Side-chain edits in a minibinder against a Lysobacter TonB domain protein

The target is a TonB C-terminal domain-containing protein from Lysobacter.

Target sequence: MIRISLRLAAVAAIAGLTACFEAPPPAPSISPTQPLARNTPPPAYPEALACEDVGGQVVLQLEIGADGRPASMRLLTSSGESQLDDAAIAAVRGWEFAPATRNGQPVTSRIQVPVTFTPPTPRPERCFVLDEQRASSLN

Starting minibinder: QSDSDYPRVTVEIIVELDDDDGAYLVETIDYYVDGDKYYEDYEVVKVKKSELKNFPFYKIKLQ

Structure prediction before any mutation:
């Protein structure tokens, strides 16, 4: 994108403007960057929940520090299942980002992170083993 | 070996951009989990506010 900034302070510039109109030089800038995932291993999907076809979405709000690590975290929306919420929160604590930058300098930033747990389809064969173990112990 | 055979965790990372149209940068990572291993698909898109209805995250309360 071309920035056009005109400064009409000099008399010599008036002569140049009439004969050869050029776009003003682009403003010197270092483009800002946004945080990007660098190492974000998935939350553990509790196997019993996956086998019971239990999923949902947790929405977290993170502050990503200038070091690229989560500095704070807030639960914006629960999945309705505390084990899924807890899995998301636990995983995020260990995440690493490339931090946001402004003028080439790392800065803090705030992001929203929906985490969606989707059970497997069809139900995996290993879930039948868990059914038998659960039936034996639950009485 | 369908991807749907594995538990899936989808992570979306939603960043509001400072540009003139108020767009969002959305990184989407699908993790397909197999025990203690996983593999992933990764996508990054820029989404204008006028296009938010077309994306699943628009139902999330953004601050």
């Amino acid at each position: 994108m071309i920035r056009i900034s005109l400064r009409l302070a000099a008399v010599a510039a008036i002569a140049g403007l009439t004969a050869c109109f050029e776009a003003p030089p682009p403003a010197p800038s270092i483009s800002p960057t946004q945080p990007l995932a660098r190492n974000t291993p998935p939350p553990a999907y509790p196997e019993a929940l996956a086998c019971e076809d239990v999923g949902g979405q947790v929405v977290l709000q993170l502050e990503i520090g200038a070091d690229g690590r989560p500095a704070s975290m807030r639960l914006l929306t629960s999945s309705g299942e505390s084990q899924l919420d807890d899995a998301a929160i636990a995983a995020v604590r260990g995440w690493e980002f490339a931090p946001a930058t402004r003028n080439g300098q790392p800065v803090t930033s705030r992001i929203q992170v929906p985490v969606t747990f989707t059970p497997p389809t069809p139900r995996p064969e290993r879930c039948f083993v868990l059914d038998e173990q659960r039936a034996s112990s639950l009485n | 070996q369908s991807d749907s055979d594995y538990p899936r965790v989808t992570v979306e990372i939603i960043v509001e951009l400072d540009d003139d149209d108020g767009a969002y940068l959305v990184e989407t990572i699908d993790y397909y989990v197999d025990g203690d291993k996983y593999y992933e698909d990764y996508e990054v898109v820029k989404v204008k506010k006028s296009e938010l209805k077309n994306f699943p995250f628009y139902k999330i309360k953004l601050q």

Every structure and binding outcome here is a prediction from a modeled interface, and none is measured.

The first mutant of the binder is Arg8→Lys + Val9→Ile, in its first strand. Arg8 touches target Thr118 and pairs with its backbone, while Val9 rests against target Pro43, Tyr45 and Phe117. With both edits in place, the binder is predicted to match the starting sequence, which remains the working design. Lys8 keeps only the backbone bond and Ile9 meets the same partners, consistent with conservative changes.

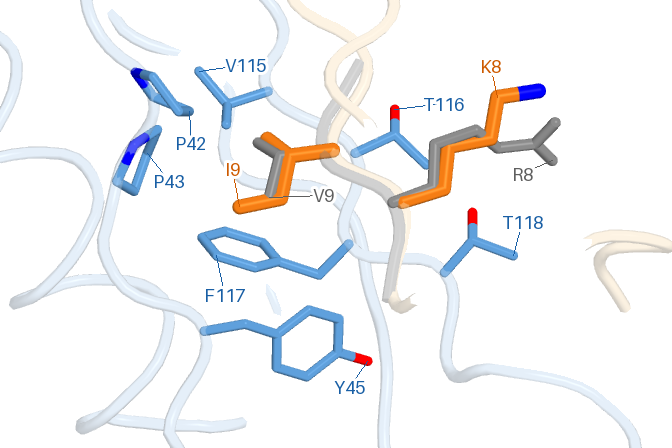
Arg8→Lys + Val9→Ile, with old side chains gray, new ones orange and target residues blue, including Pro43, Tyr45, Phe117 and Thr118. Each close-up shows one of several predicted models, with close polar atoms joined by dashes; the description keeps to bonds found in a majority of the models.

Ile14→Ser alters a first-strand residue that pairs with the backbone of target Gln112 and covers Gln112 and Pro114. Set against the working design, this mutant is predicted to bind far more weakly. No reliable bound arrangement emerges, perhaps because a small polar side chain cannot shield the paired strands.

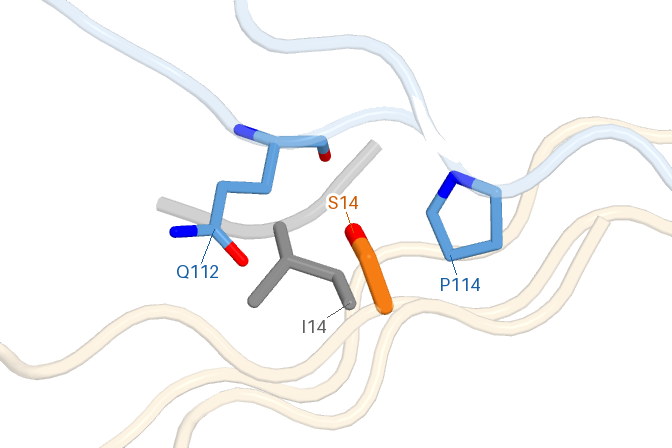
Ile14→Ser, laid onto the working design's pose, beside target Gln112 and Pro114.

Next is Ile60→Asn, at a helix position touching target Val59 and Pro114. Predicted binding is essentially unaffected. Asn60 finds no lasting partner, which suggests that the isoleucine's packing is dispensable.

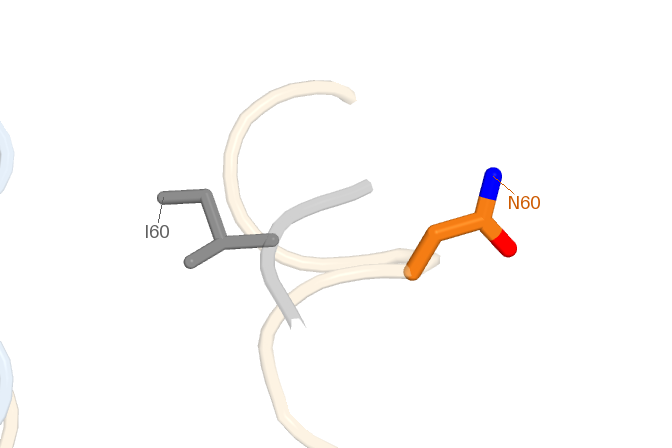
Ile60→Asn, with the old binder laid onto the new pose and no target residue near enough to draw.

Leu17→Tyr + Tyr38→Asn changes a loop residue lying against target Gln34 and a third-strand ring lying on target Pro41 and Pro42. With these edits, the binder is expected to underperform the working design. Tyr17 still reaches Gln34, but Asn38 leaves the prolines. Aromatic rings stack well on proline, so that loss is a plausible cause, though neither edit is isolated.

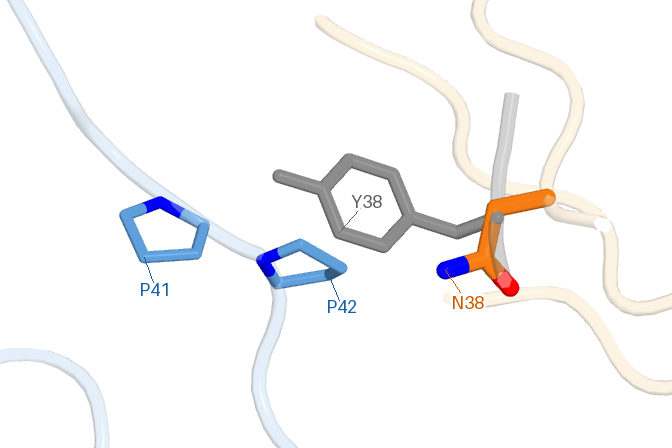
Tyr38→Asn beside target Pro41 and Pro42.

Ile13→Lys replaces a first-strand contact with target Phe97. The mutant and the working design are predicted to bind about equally. Lys13 lies along target Ala37, Thr40 and Trp95 and hydrogen-bonds to Thr40, which may offset packing lost here and at binder Val11, Leu25 and Glu27.

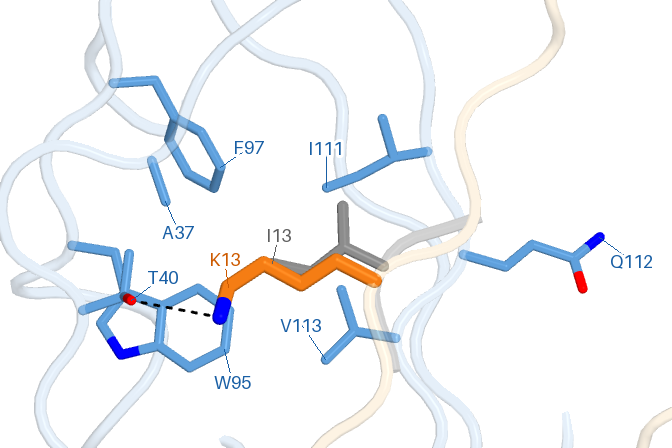
Ile13→Lys among target Ala37, Thr40, Trp95 and Phe97.

Here Tyr38→Ser alone is examined, removing the ring from target Pro41 and Pro42. Predicted binding is diminished. Ser38 makes no persistent contact, strengthening the inference that the prolines need a broad side chain over them.

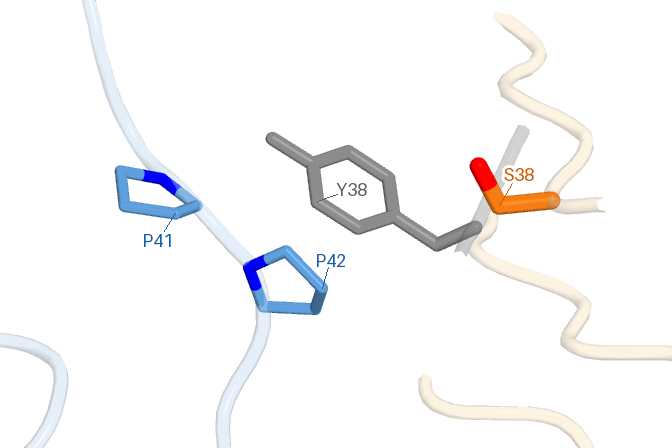
Tyr38→Ser beside target Pro41 and Pro42.

Glu12→Val changes a first-strand residue that leans on target Pro114 and bonds to its backbone. With valine in place, the binder is predicted to match the working design. Both interactions persist and binder Ile13 gains target Val113, so the charge seems unnecessary.

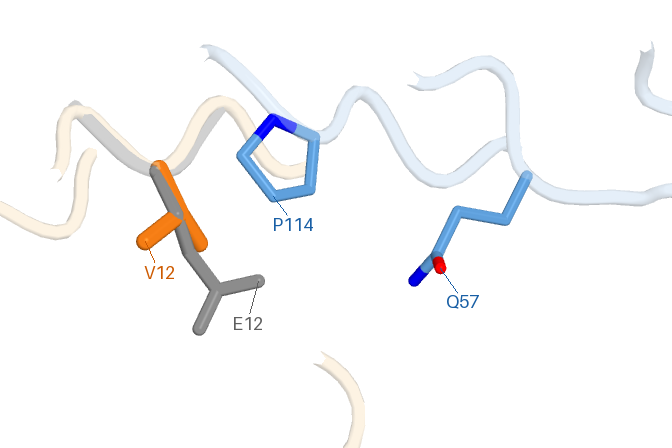
Glu12→Val near target Gln57 and Pro114.

In Thr10→Ser + Tyr31→Val, the original threonine pairs with the backbone of target Thr116, while the second-strand tyrosine hydrogen-bonds to target Thr40 and touches Pro42. Against the working design, the mutant is computed to bind more weakly. Ser10 keeps its pairing and Val31 still meets Pro42, but the Thr40 bonds vanish, as does binder Glu27's hold on target Leu36 and Ala37. The missing tyrosine is a likely but unproven cause.

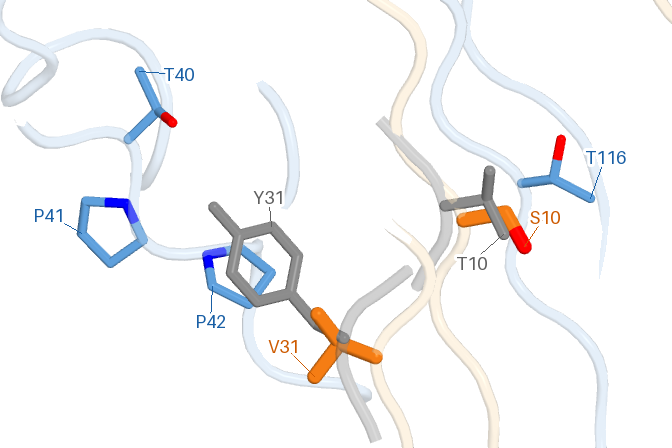
Thr10→Ser + Tyr31→Val with target Thr40, Pro41, Pro42 and Thr116.

Leu17→Ser + Glu27→Ile comes next. Leu17 touches target Gln34, and second-strand Glu27 touches target Leu36 and hydrogen-bonds to the Ala37 backbone. Predicted binding is greatly diminished. The mutant cannot be placed dependably, so contacts cannot show whether lost loop packing or a lost hydrogen bond matters more.

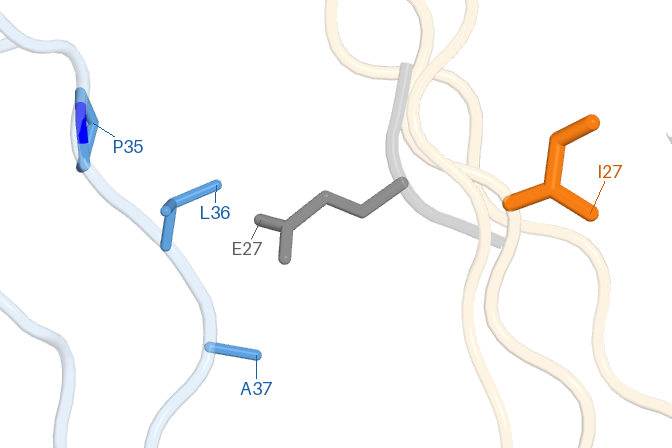
Glu27→Ile, laid onto the working design's pose, near target Pro35, Leu36 and Ala37.

Ile60→Arg puts a charge where the binder meets target Val59 and Pro114. With arginine there, the binder is expected to match the working design. Like asparagine, it holds no steady contact, again suggesting that this packing contributes little.

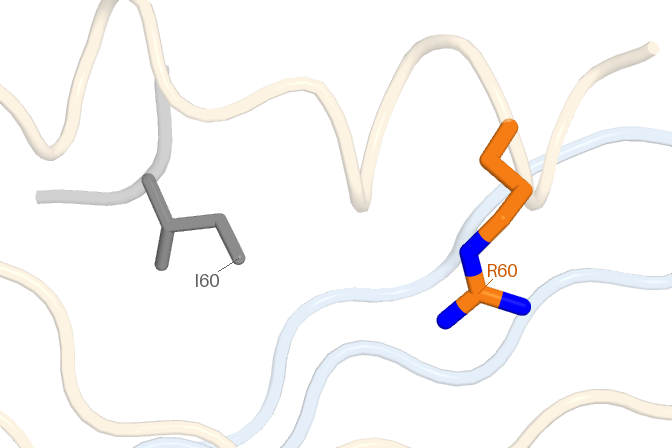
Ile60→Arg, with the old binder laid onto the new pose and no target residue within drawing range.

Ile14→Glu replaces the hydrophobic cover over target Gln112 and Pro114 with an acid. Compared with the working design, the mutant is predicted to bind far more weakly. As with serine, no convincing complex forms, pointing to a need for nonpolar surface here.

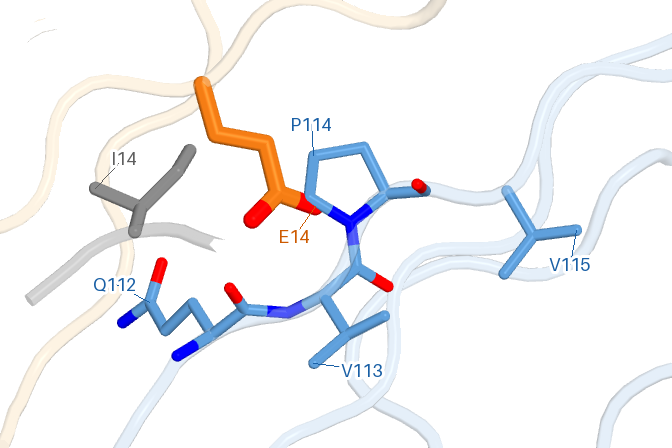
Ile14→Glu, laid onto the working design's pose, along target Gln112 to Val115.

Here Glu12→Tyr is examined, at the strand position that touches and pairs with target Pro114. Predicted binding is enhanced, and this mutant replaces the starting sequence as the working design. Tyr12 retains both interactions, and binder Phe57 now also settles on Pro114. Since valine brought no gain, aromatic enclosure of the proline is a likelier reason than removal of charge.

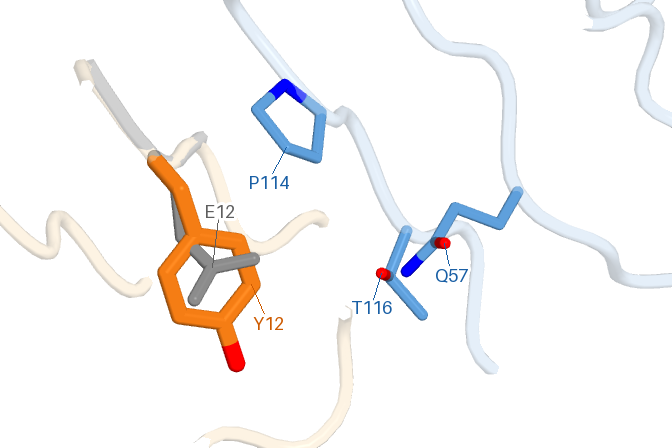
Glu12→Tyr with target Gln57, Pro114 and Thr116.

Arg8→Gln + Phe57→Lys alters the contact with target Thr118 and the helix ring on target Pro114. With this pair in place, the binder is predicted to match the working design. Gln8 keeps its backbone bond, Lys57 disengages, and binder Ser4 releases target Thr121. The Phe57 contact therefore seems inessential to the advantage of Tyr12.

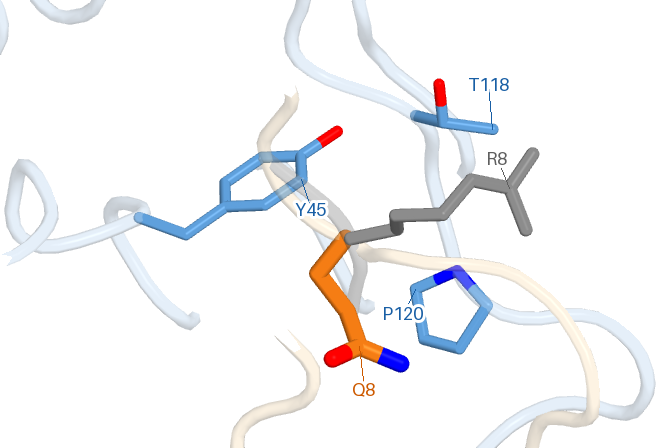
Arg8→Gln near target Tyr45, Thr118 and Pro120.

Arg8→His + Ile60→Leu revisits the strand contact with target Thr118 and the helix contact with target Val59 and Pro114. Mutant and working design are computed to bind about the same. His8 preserves the arginine's interactions and Leu60 only grazes target Gln57, so both positions appear tolerant.

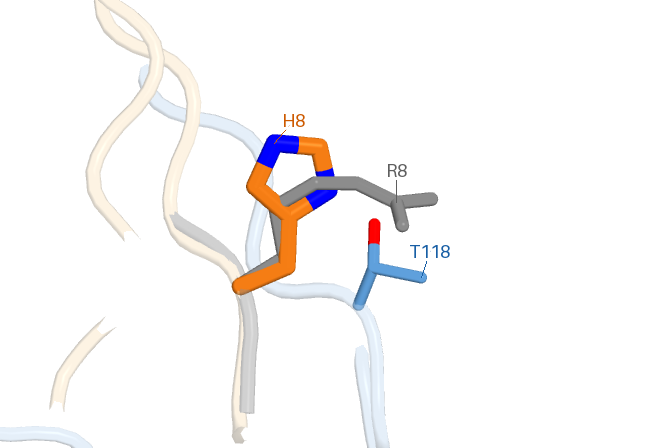
Arg8→His beside target Thr118.

Next is Tyr12→Asp + Glu27→Gln. Tyr12 lies on target Pro114, while Glu27 now only brushes target Leu36 and Ala37. Predicted binding is diminished. Asp12 still touches and pairs with Pro114, and Gln27 touches and hydrogen-bonds to Ala37. The contacts alone do not explain the decline, though losing the broad ring may.

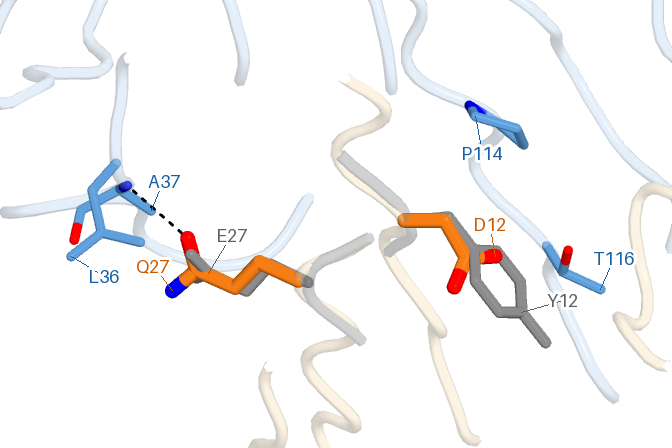
Tyr12→Asp + Glu27→Gln with target Leu36, Ala37, Pro114 and Thr116.

Ile14→Asn + Ile29→Trp changes the cover over target Gln112 and Pro114 and a second-strand residue skimming target Ala37 and Thr40. With both edits, the binder is predicted to fall far below the working design. No trustworthy pose results. A polar residue at position 14 fits the earlier losses, although the bulky tryptophan could contribute.

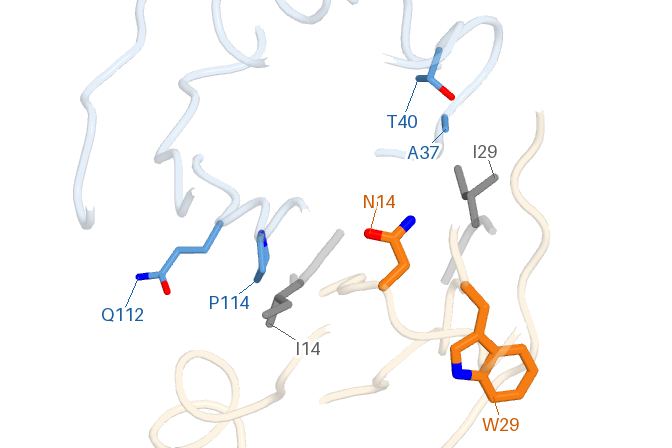
Ile14→Asn + Ile29→Trp, laid onto the working design's pose, with target Ala37, Thr40, Gln112 and Pro114.

Ile14→Val + Tyr38→Asp shortens the side chain on target Gln112 and Pro114 and removes the ring on target Pro42. Relative to the working design, the mutant is expected to bind more weakly. Val14 keeps the backbone bond and Pro114 but no longer packs against Gln112, and Asp38 loses touch with the target. Losing Tyr38 could suffice as an explanation, while nonpolar valine at least permits a defined complex.

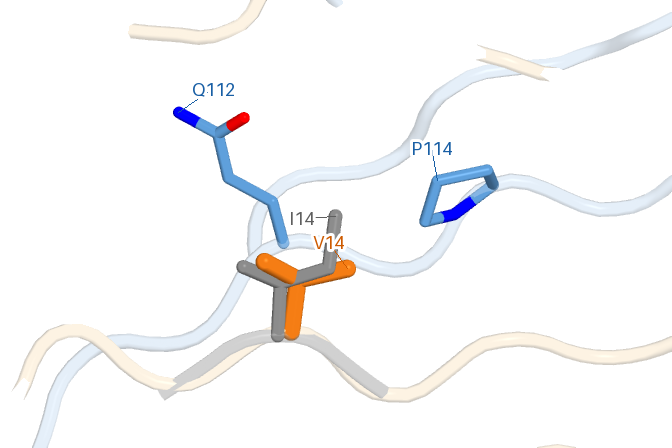
Ile14→Val beside target Gln112 and Pro114.

Here Val9→Ile + Ile60→Asn is examined. Val9 sits against target Pro43, Tyr45 and Phe117, and Ile60 against target Val59 and Pro114. Predicted binding is enhanced, and both edits join the working design. Ile9 keeps the same partners, perhaps filling the space better, while Asn60 touches and hydrogen-bonds to target Gln57. Binder Ser4 loses its bonds to target Thr121. Neither edit helped in earlier mutants lacking Tyr12, so the gain may depend on context and cannot be assigned to either.

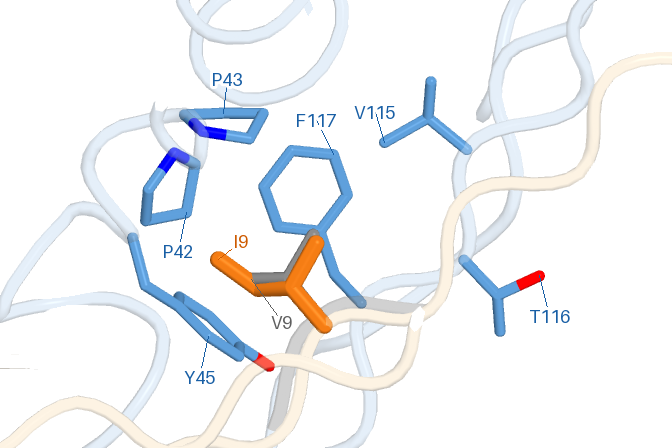
Val9→Ile among target Pro43, Tyr45 and Phe117.

Tyr12→Glu + Glu27→Gln replaces the ring on target Pro114 and the acid that touches target Leu36 and bonds to the Ala37 backbone. Against the working design, the mutant is predicted to bind far more weakly. Glu12 keeps the Pro114 interactions and Gln27 holds Ala37, but binder Phe57 loses a backbone hydrogen bond to target Gln57. Removing the tyrosine probably matters, although Gln27 is never tested alone.

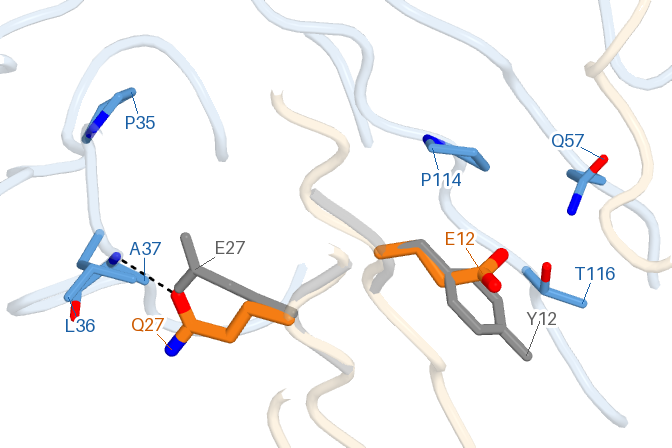
Tyr12→Glu + Glu27→Gln with target Leu36, Ala37, Gln57 and Pro114.

The best design overall carries Val9→Ile + Glu12→Tyr + Ile60→Asn. Its interface is modeled with confidence, and it is predicted to bind better than the start.

Final minibinder: QSDSDYPRITVYIIVELDDDDGAYLVETIDYYVDGDKYYEDYEVVKVKKSELKNFPFYKNKLQ

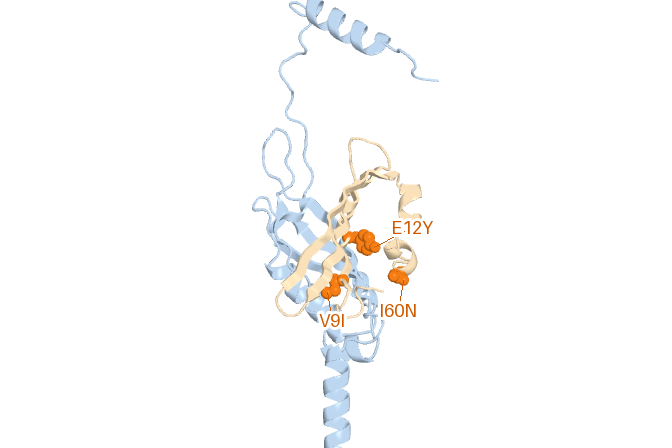
The final complex, with the target pale blue, the binder pale orange and side chains that differ from the start as orange spheres.

The predictions favor a binder whose first strand pairs with the target backbone from Gln112 to Thr118 and covers it with nonpolar surface. They prefer isoleucine at binder position 14 and tyrosine at 12, both against target Pro114, and a branched hydrophobic residue at 9, against target Pro43, Tyr45 and Phe117. On the neighboring strands they favor Tyr38 over target Pro42 and, less certainly because the evidence comes from paired edits, Tyr31 bonding to target Thr40 and Glu27 to target Ala37.

Binder positions 8, 13, 57 and 60 tolerate the replacements tried, and Asn60 together with Ile9 improves predicted binding in the Tyr12 design. The predictions weigh most consistently against a polar or charged residue at 14 and a small polar residue at 38. They also disfavor an acid in place of Tyr12, at least alongside Gln27.